# Mutating a nanobody against a Selenomonas DUF2922 protein

The target is the DUF2922 domain-containing protein from Selenomonas.

Target sequence: MKTLKMVFTLEAGGNITYSLNDPKEGLTRKEVTDVMQTMLDKKAVESAGEIATAIKDAYIYDASRLELE

Starting nanobody: QVQLQESGGGLVQAGGSLRLSCAASGSLSNVLRMGWYRQAPGKQRELVAAINFNGSPSYANSVKGRFTISRDNAANTVYLQMNSLKPEDTAVYYCNVLILDSAIYLYDYWGQGTQVTVSS

The two are predicted to dock like this:
Amino acid sequence: MKTLKMVFTLEAGGNITYSLNDPKEGLTRKEVTDVMQTMLDKKAVESAGEIATAIKDAYIYDASRLELE
Amino acid sequence: QVQLQESGGGLVQAGGSLRLSCAASGSLSNVLRMGWYRQAPGKQRELVAAINFNGSPSYANSVKGRFTISRDNAANTVYLQMNSLKPEDTAVYYCNVLILDSAIYLYDYWGQGTQVTVSS
């Protein structure tokens, strides 16, 4: 299962991560960071009243379950 | 397509309370944020309260301690409990939902608005 992780830096320090399950194949870093910037501009990312102010990281997390024989 | 329907507005005396509801219909997945904006005559629309994807609420400074936002995921509904209302809270209140879908398109949905009038 693939999950897109979008990591933001909060105003006072610390991080918040938005996780998107089953992201579209072939996403580029630029496409993801462009939408993350739009999210910052809209002040759409907060944690307990602390606004995210910067993009920290973006990556695909891919994990699978292997059945035991 | 998401459709939003606000309710609960009306006329109330200063110091009173109102509870706004916003019911969402349609496909409601990948919600980044749900919340309430307001716009008073001659002023810009401003964020009042929001609840983000991890359930964390946030409030404008002018309403902290008086307003409480909450969400019922099973009913796809967000509420705004407004206590200790002041004439300055008079505005049209709009429900807003931000969705970031699996193709990373950001969608911004708005309700029609509900009038809140606080008399002195």

Every structure and every effect on binding described here is a computational prediction, not a measurement.

## The CDR loops and the target surface from Tyr18 to Glu46

The first candidate gives the nanobody threonine in place of Asn52, proline in place of Ser56 and phenylalanine in place of Leu100 (numbering is sequential along each chain). In CDR2, Asn52 and Ser56 hydrogen-bond to the target backbone at Glu46 and Ala48 respectively, while Leu100 in CDR3 rests against target Met6, Tyr18 and Met39. Computed binding goes down sharply from the starting design. No reliable pose emerges, and the blame cannot be assigned to any one mutation.

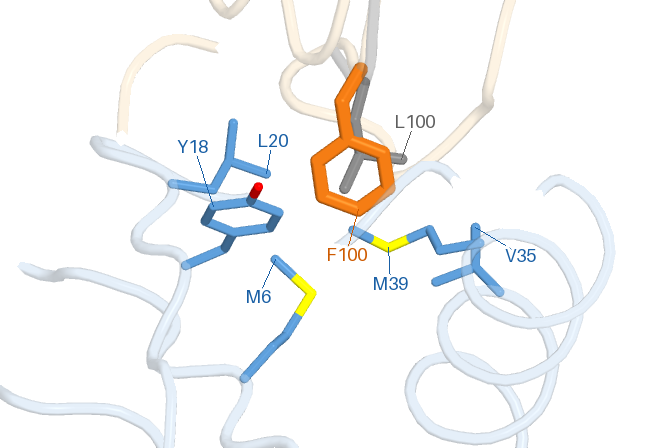
Phenylalanine in place of Leu100 near target Met6, Tyr18 and Met39, with the old side chain gray, the new one orange and target residues blue. Only one of the repeated predictions is pictured each time, with dashes for its possible hydrogen bonds; a bond that most other predictions lack is treated as absent in the text.

The next candidate has glutamine in place of Asp108, a CDR3 residue that forms a salt bridge with target Lys42. It ranks far lower than the starting design. Glutamine finds no steady partner, and the binder's Leu100 loses contact with target Met39. A neutral amide is probably a poor substitute for a negative charge facing this lysine.

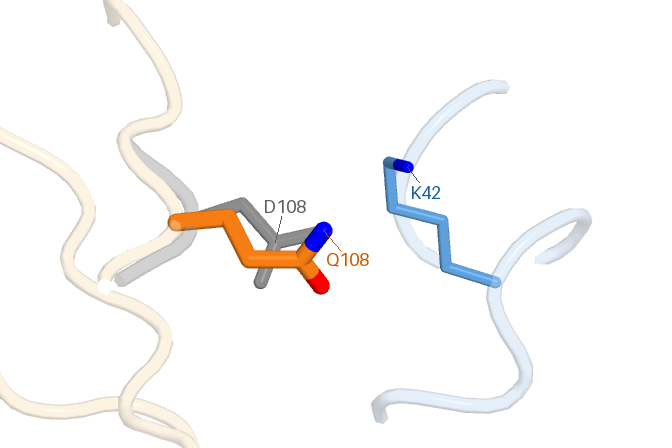
Glutamine in place of Asp108, with target Lys42.

Another candidate combines phenylalanine in place of Leu32, glutamate in place of Asp101 and tryptophan in place of Leu106. Leu32 in CDR1 lies against target Tyr18, Met39 and Ala44; in CDR3, Asp101 grazes target Leu20 and Leu106 leans on target Lys42. The combination is predicted to be severely damaging, and the complex has no dependable geometry. Each new side chain is larger, so crowding is plausible, though its source is unclear.

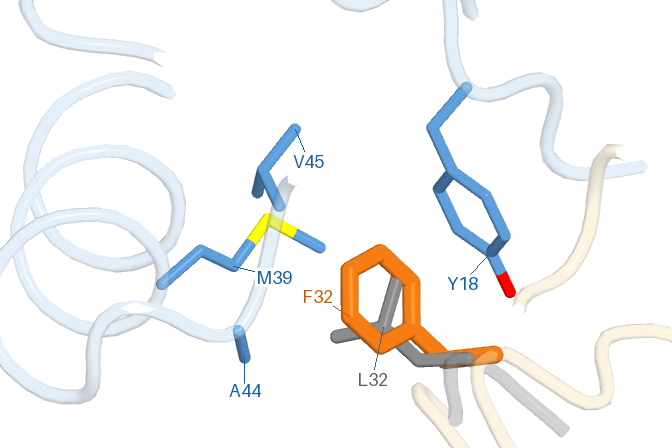
Phenylalanine in place of Leu32, with target Tyr18, Met39, Ala44 and Val45.

Threonine in place of Asp108 again alters the binder's salt-bridge partner for target Lys42. Predicted affinity is lower than for the starting design. Like glutamine, threonine makes no lasting contact, and binder Leu100 parts from target Met39. Since two differently shaped neutral residues both fall short, the charge seems to be what matters.

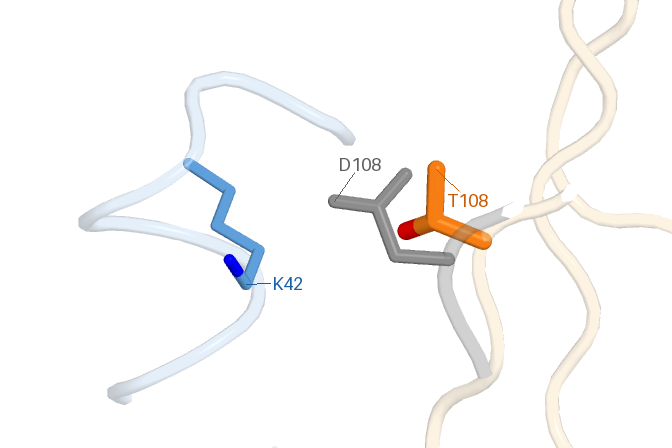
Threonine in place of Asp108, with target Lys42.

Histidine in place of Asn52 comes with leucine in place of Ala103 and arginine in place of Leu106. The original residues meet the target at the Glu46 backbone, Lys24 and Lys42 respectively. This candidate is expected to be a much weaker binder, and it cannot be placed on the target with confidence. Arginine might be repelled by target Lys42, but its effect cannot be separated from the others.

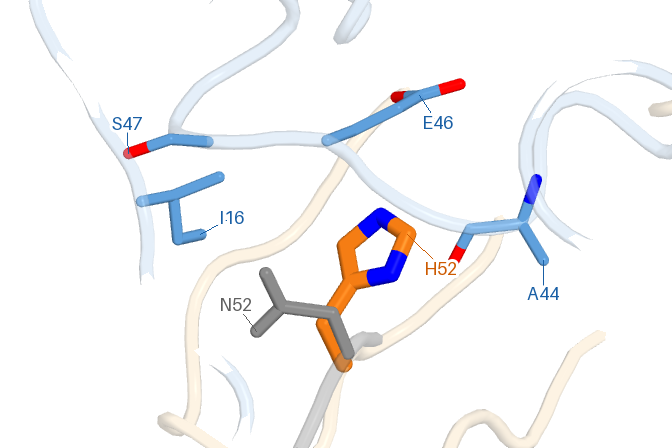
Histidine in place of Asn52, laid onto the earlier design's pose, with target Ile16, Ala44, Glu46 and Ser47.

Tryptophan in place of Leu100 changes only the side chain that meets target Met6, Tyr18 and Met39. Computed binding goes down steeply, leaving the starting design as the running best. There is no trustworthy pose to inspect, but a rigid indole may simply be too large for this hydrophobic site.

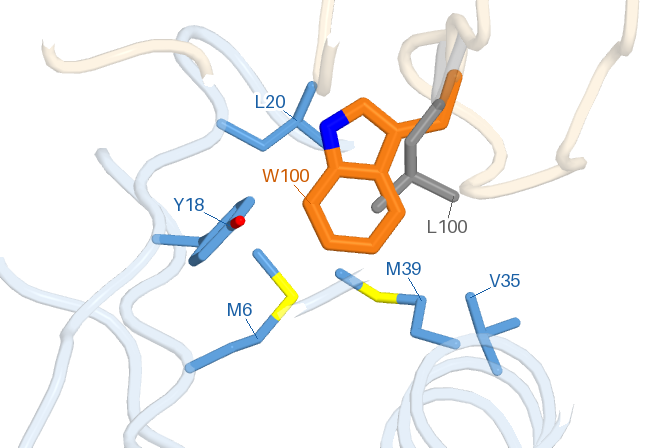
Tryptophan in place of Leu100, with target Met6, Tyr18, Leu20, Val35 and Met39.

## The middle of CDR3 and the edge of CDR2

The following candidate carries threonine in place of Ser102, whose backbone hydrogen-bonds to the backbone of target Lys24. The mutation is predicted to be advantageous and enters the running best. Threonine keeps that bond and also lies against target Asp22. Its extra methyl group likely adds contact without disturbing the loop.

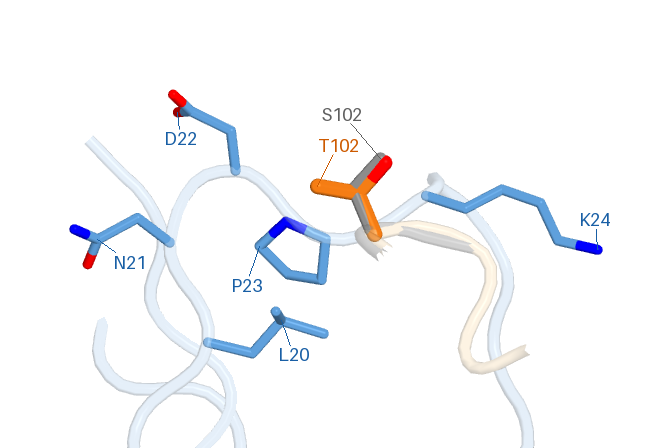
Threonine in place of Ser102, with the target stretch from Leu20 to Lys24.

Next comes leucine in place of Pro57, a CDR2 residue that only brushes target Ala48 and Gly49. Computed binding goes up, and this mutation is carried forward with Thr102. Leucine is just as peripheral, but binder Arg33 gains a salt bridge to target Glu46, and binder Asn52 now rests against that glutamate instead of bonding to its backbone. Removing proline's backbone constraint may let the neighbouring residues settle differently.

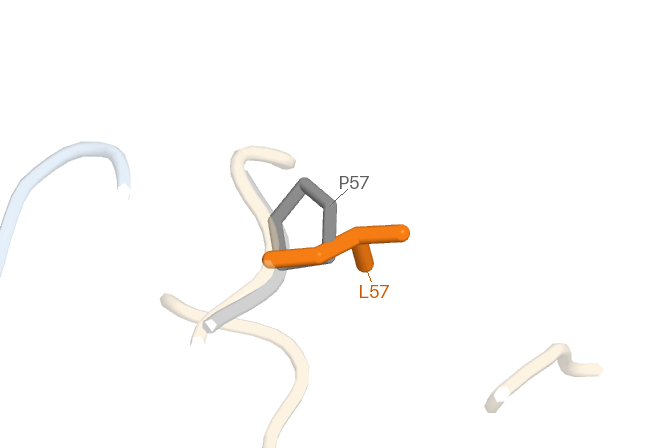
Leucine in place of Pro57, with no target residue near enough to draw.

Asparagine in place of Asp101 removes a charge from a binder position that skims target Leu20. It is predicted to be tolerated, ranking about level, and the running best keeps aspartate. The contact stays marginal, which suggests that this charge, unlike that of binder Asp108, contributes little.

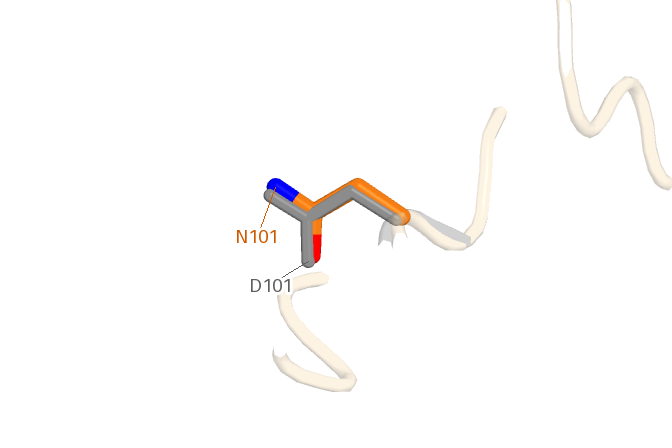
Asparagine in place of Asp101, with no target residue near enough to draw.

Glycine in place of Leu100 removes the side chain lying against target Met6, Tyr18 and Met39. Predicted affinity is far lower than for the running best, and the binding arrangement is uncertain. Glycine probably leaves the hydrophobic site unfilled and may also loosen CDR3.

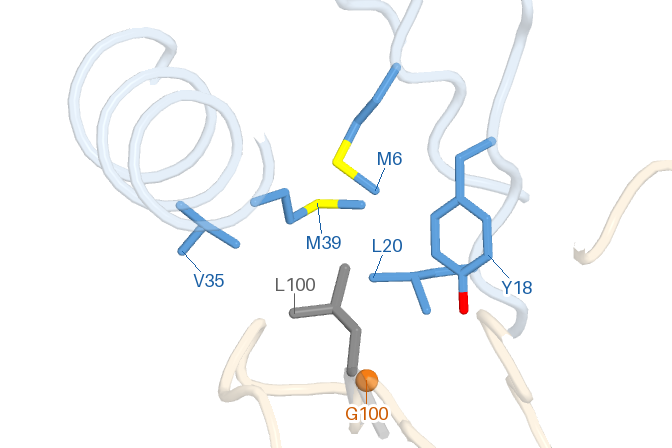
Glycine in place of Leu100, with target Met6, Tyr18, Leu20, Val35 and Met39.

## CDR2 and CDR3 against the target's strand and helix

One candidate joins tyrosine in place of Phe53, aspartate in place of Ser56 and valine in place of Ile104. Phe53 covers target Ile16, Thr17, Tyr18 and Val45; Ser56 touches target Ser47 and Ala48, bonding to the latter's backbone; Ile104 meets target Leu27, Glu31, Val32 and Val35. The candidate ranks lower than the running best.

Tyrosine bonds to the backbone of target Thr17 but leaves Ile16 and Val45, aspartate has no stable contact, and valine no longer reaches target Val32. The backbone hydrogen bond from binder Asn30 to target Tyr18 also disappears. Such losses likely outweigh new contacts elsewhere with target Val35 and Thr38.

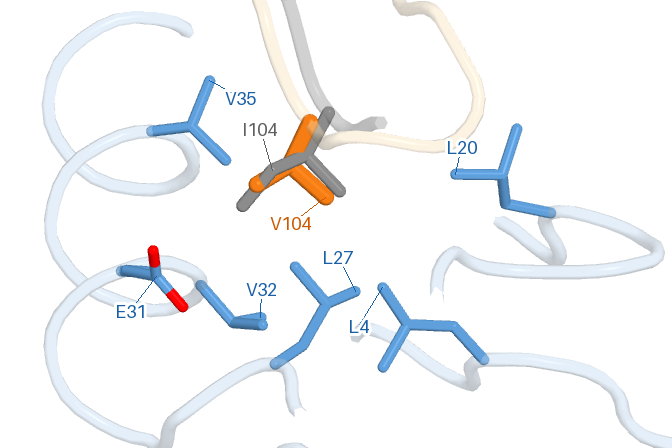
Valine in place of Ile104, with target Leu27, Glu31, Val32 and Val35.

Arginine in place of Leu57 puts a charge where the binder lightly touches target Ala48 and Gly49. Computed binding is essentially unchanged, so leucine stays. Arginine makes the same glancing contact. That such different residues rank alike supports the idea that the earlier gain comes from losing proline.

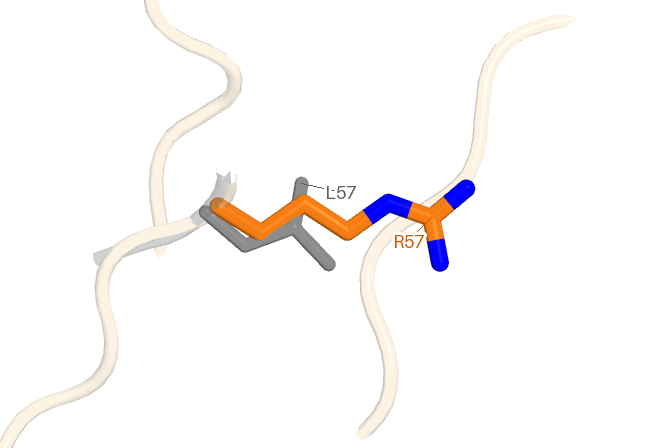
Arginine in place of Leu57, with no target residue near enough to draw.

Lysine in place of Leu100 brings a long, charged side chain to the position facing target Met6, Tyr18 and Met39. It is predicted to be highly damaging and yields no convincing pose. Burying a charge among these largely nonpolar residues is presumably costly.

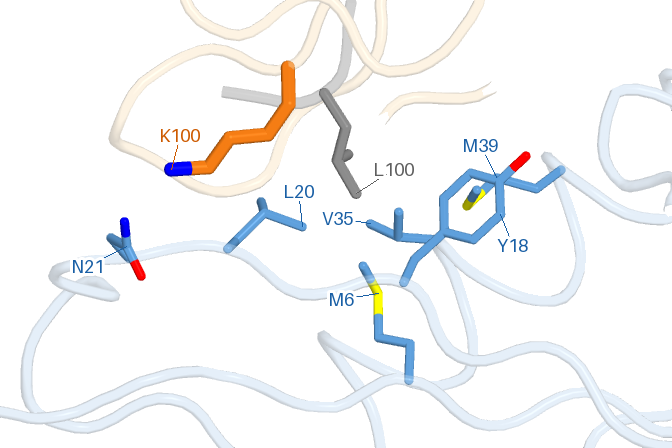
Lysine in place of Leu100, with target Met6, Tyr18, Leu20, Val35 and Met39.

Lysine in place of Phe53 replaces the ring that spans target Ile16, Thr17, Tyr18 and Val45. The candidate is expected to be a weaker binder than the running best. Lysine touches only target Tyr18, binder Asn30 loses its bond to that residue, and binder Arg33 loses its salt bridge to target Glu46. Although binder Leu106 gains contact with the target helix, a flexible chain apparently cannot stand in for the broad ring.

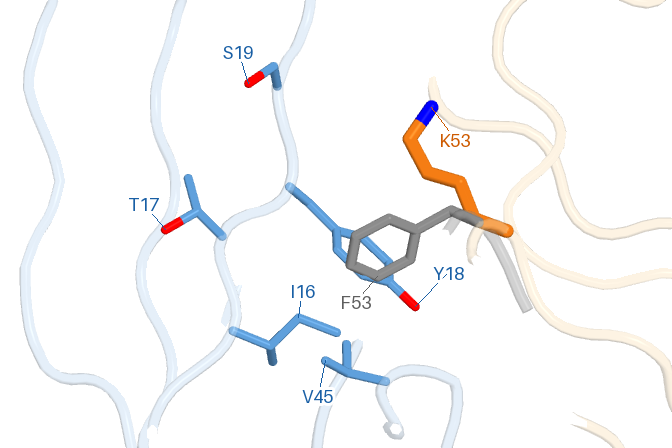
Lysine in place of Phe53, with target Ile16, Thr17, Tyr18 and Val45.

Tyrosine in place of Phe53, now alone, adds a hydroxyl to the ring over that same target patch. Predicted affinity is lower. Tyrosine retains target Ile16 and Tyr18 and bonds to the Thr17 backbone, but it loses target Val45, and binder Asn30 again gives up its bond to target Tyr18. Accommodating the hydroxyl may shift the binder along the strand, so the new hydrogen bond comes at a net cost.

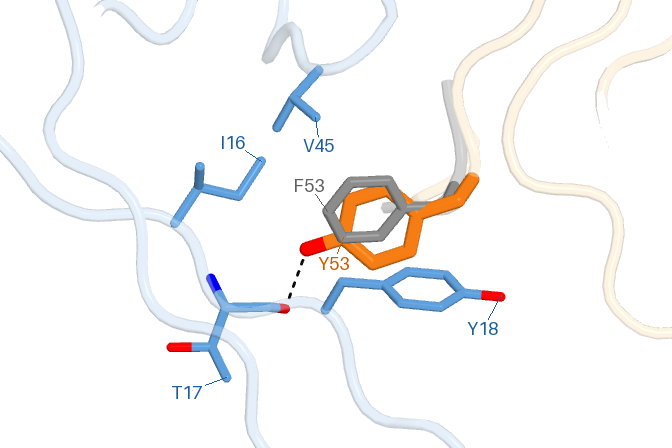
Tyrosine in place of Phe53, with target Ile16, Thr17, Tyr18 and Val45.

## The target's Glu46 loop and the hydrophobic surface under CDR3

Arginine in place of Asn52 lengthens a binder side chain that rests against target Glu46. Computed binding goes down relative to the running best. The new arginine forms a salt bridge with target Glu46 and bonds to the backbone of target Lys43, while binder Arg33 loses exactly those interactions, along with its contact with target Ala44. The two arginines appear to compete for the same partners.

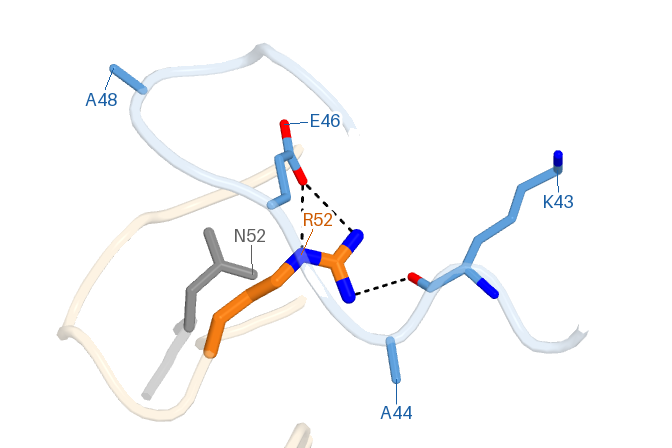
Arginine in place of Asn52, with target Lys43, Ala44, Glu46 and Ala48.

A further candidate has tyrosine in place of Ser58, glutamine in place of Leu100 and proline in place of Asp101. Ser58 hydrogen-bonds to target Glu46 and the Gly49 backbone, Leu100 sits against target Met6, Tyr18 and Met39, and Asp101 just reaches target Leu20. The candidate ranks far lower, with no well-defined pose. Losing Leu100 could be enough, given the single mutations there, but the other changes may contribute.

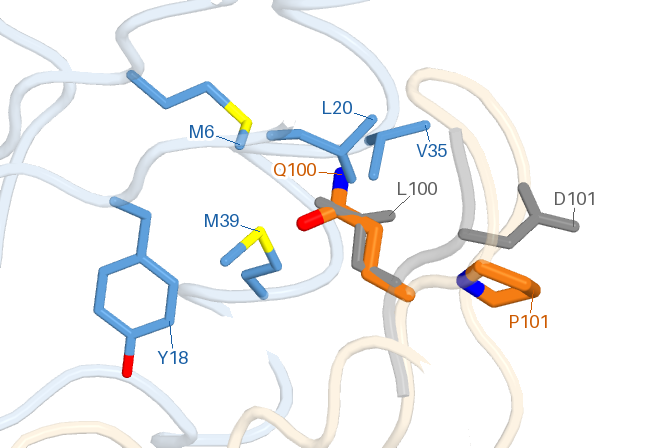
Glutamine in place of Leu100 and proline in place of Asp101, with target Met6, Tyr18, Leu20 and Met39.

Isoleucine in place of Leu32 is combined with aspartate in place of Asn54 and leucine in place of Ile104. In the running best, Leu32 contacts target Tyr18 and Met39, Asn54 touches target Ile16 and hydrogen-bonds to Ser47, and Ile104 meets target Leu27, Glu31, Val32 and Val35. Predicted affinity is higher, and this candidate becomes the running best.

Ile32 and Asp54 keep their predecessors' contacts, with Asp54 also resting against target Ser47, and Leu104 exchanges target Glu31 for Leu4. Binder Leu106 gains target Thr38 and Met39, while binder Leu100 loses target Met39 and binder Ala103 loses target Lys24. A better hydrophobic fit for CDR3 is a plausible reason, though none of these mutations is tested alone.

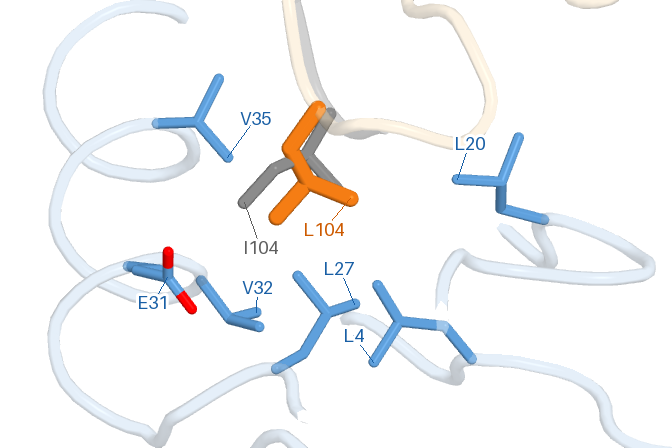
Leucine in place of Ile104, with target Leu4, Leu27, Glu31, Val32 and Val35.

## What the target wants from a binder

The best design overall carries Ile32, Asp54, Leu57, Thr102 and Leu104. It ranks far higher than the starting nanobody, and its interface is predicted with confidence.

Best design: QVQLQESGGGLVQAGGSLRLSCAASGSLSNVIRMGWYRQAPGKQRELVAAINFDGSLSYANSVKGRFTISRDNAANTVYLQMNSLKPEDTAVYYCNVLILDTALYLYDYWGQGTQVTVSS

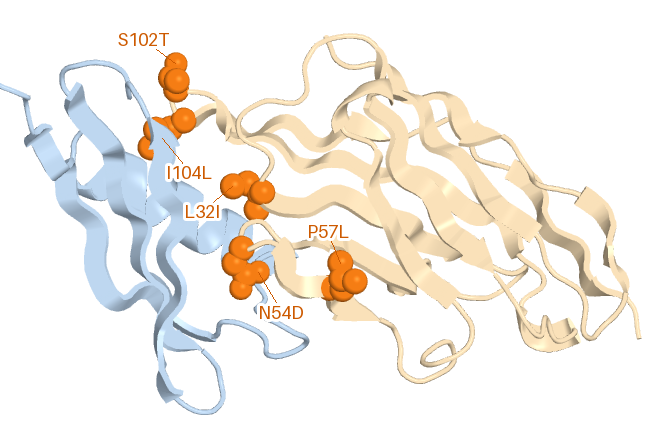
The whole final complex, with the target pale blue, the binder pale orange and side chains that differ from the start as orange spheres.

The predictions favor medium-sized aliphatic side chains at binder positions 32, 100, 104 and 106, covering the target's strand residues Leu4, Met6 and Tyr18 and helix residues Val32, Val35 and Met39. Leu100 looks especially demanding, since tryptophan, glycine and lysine each sharply reduce computed binding. At binder position 53, phenylalanine is preferred over both tyrosine and lysine.

Around these contacts, the predictions favor a negative charge at binder position 108 for target Lys42, and binder Arg33 paired with target Glu46 without a rival arginine at position 52. The best design also retains backbone hydrogen bonds from binder Asn30 and Thr102 to target Tyr18 and Lys24, and small polar residues at binder positions 54, 56 and 58 along the target's Glu46 loop. Threonine is favored over serine at binder position 102, while position 57 accepts leucine or arginine and position 101 accepts aspartate or asparagine. The changes to avoid are bulk, charge or an empty space at position 100, a polar tip at 53, a neutral residue at 108 and a return to proline at 57.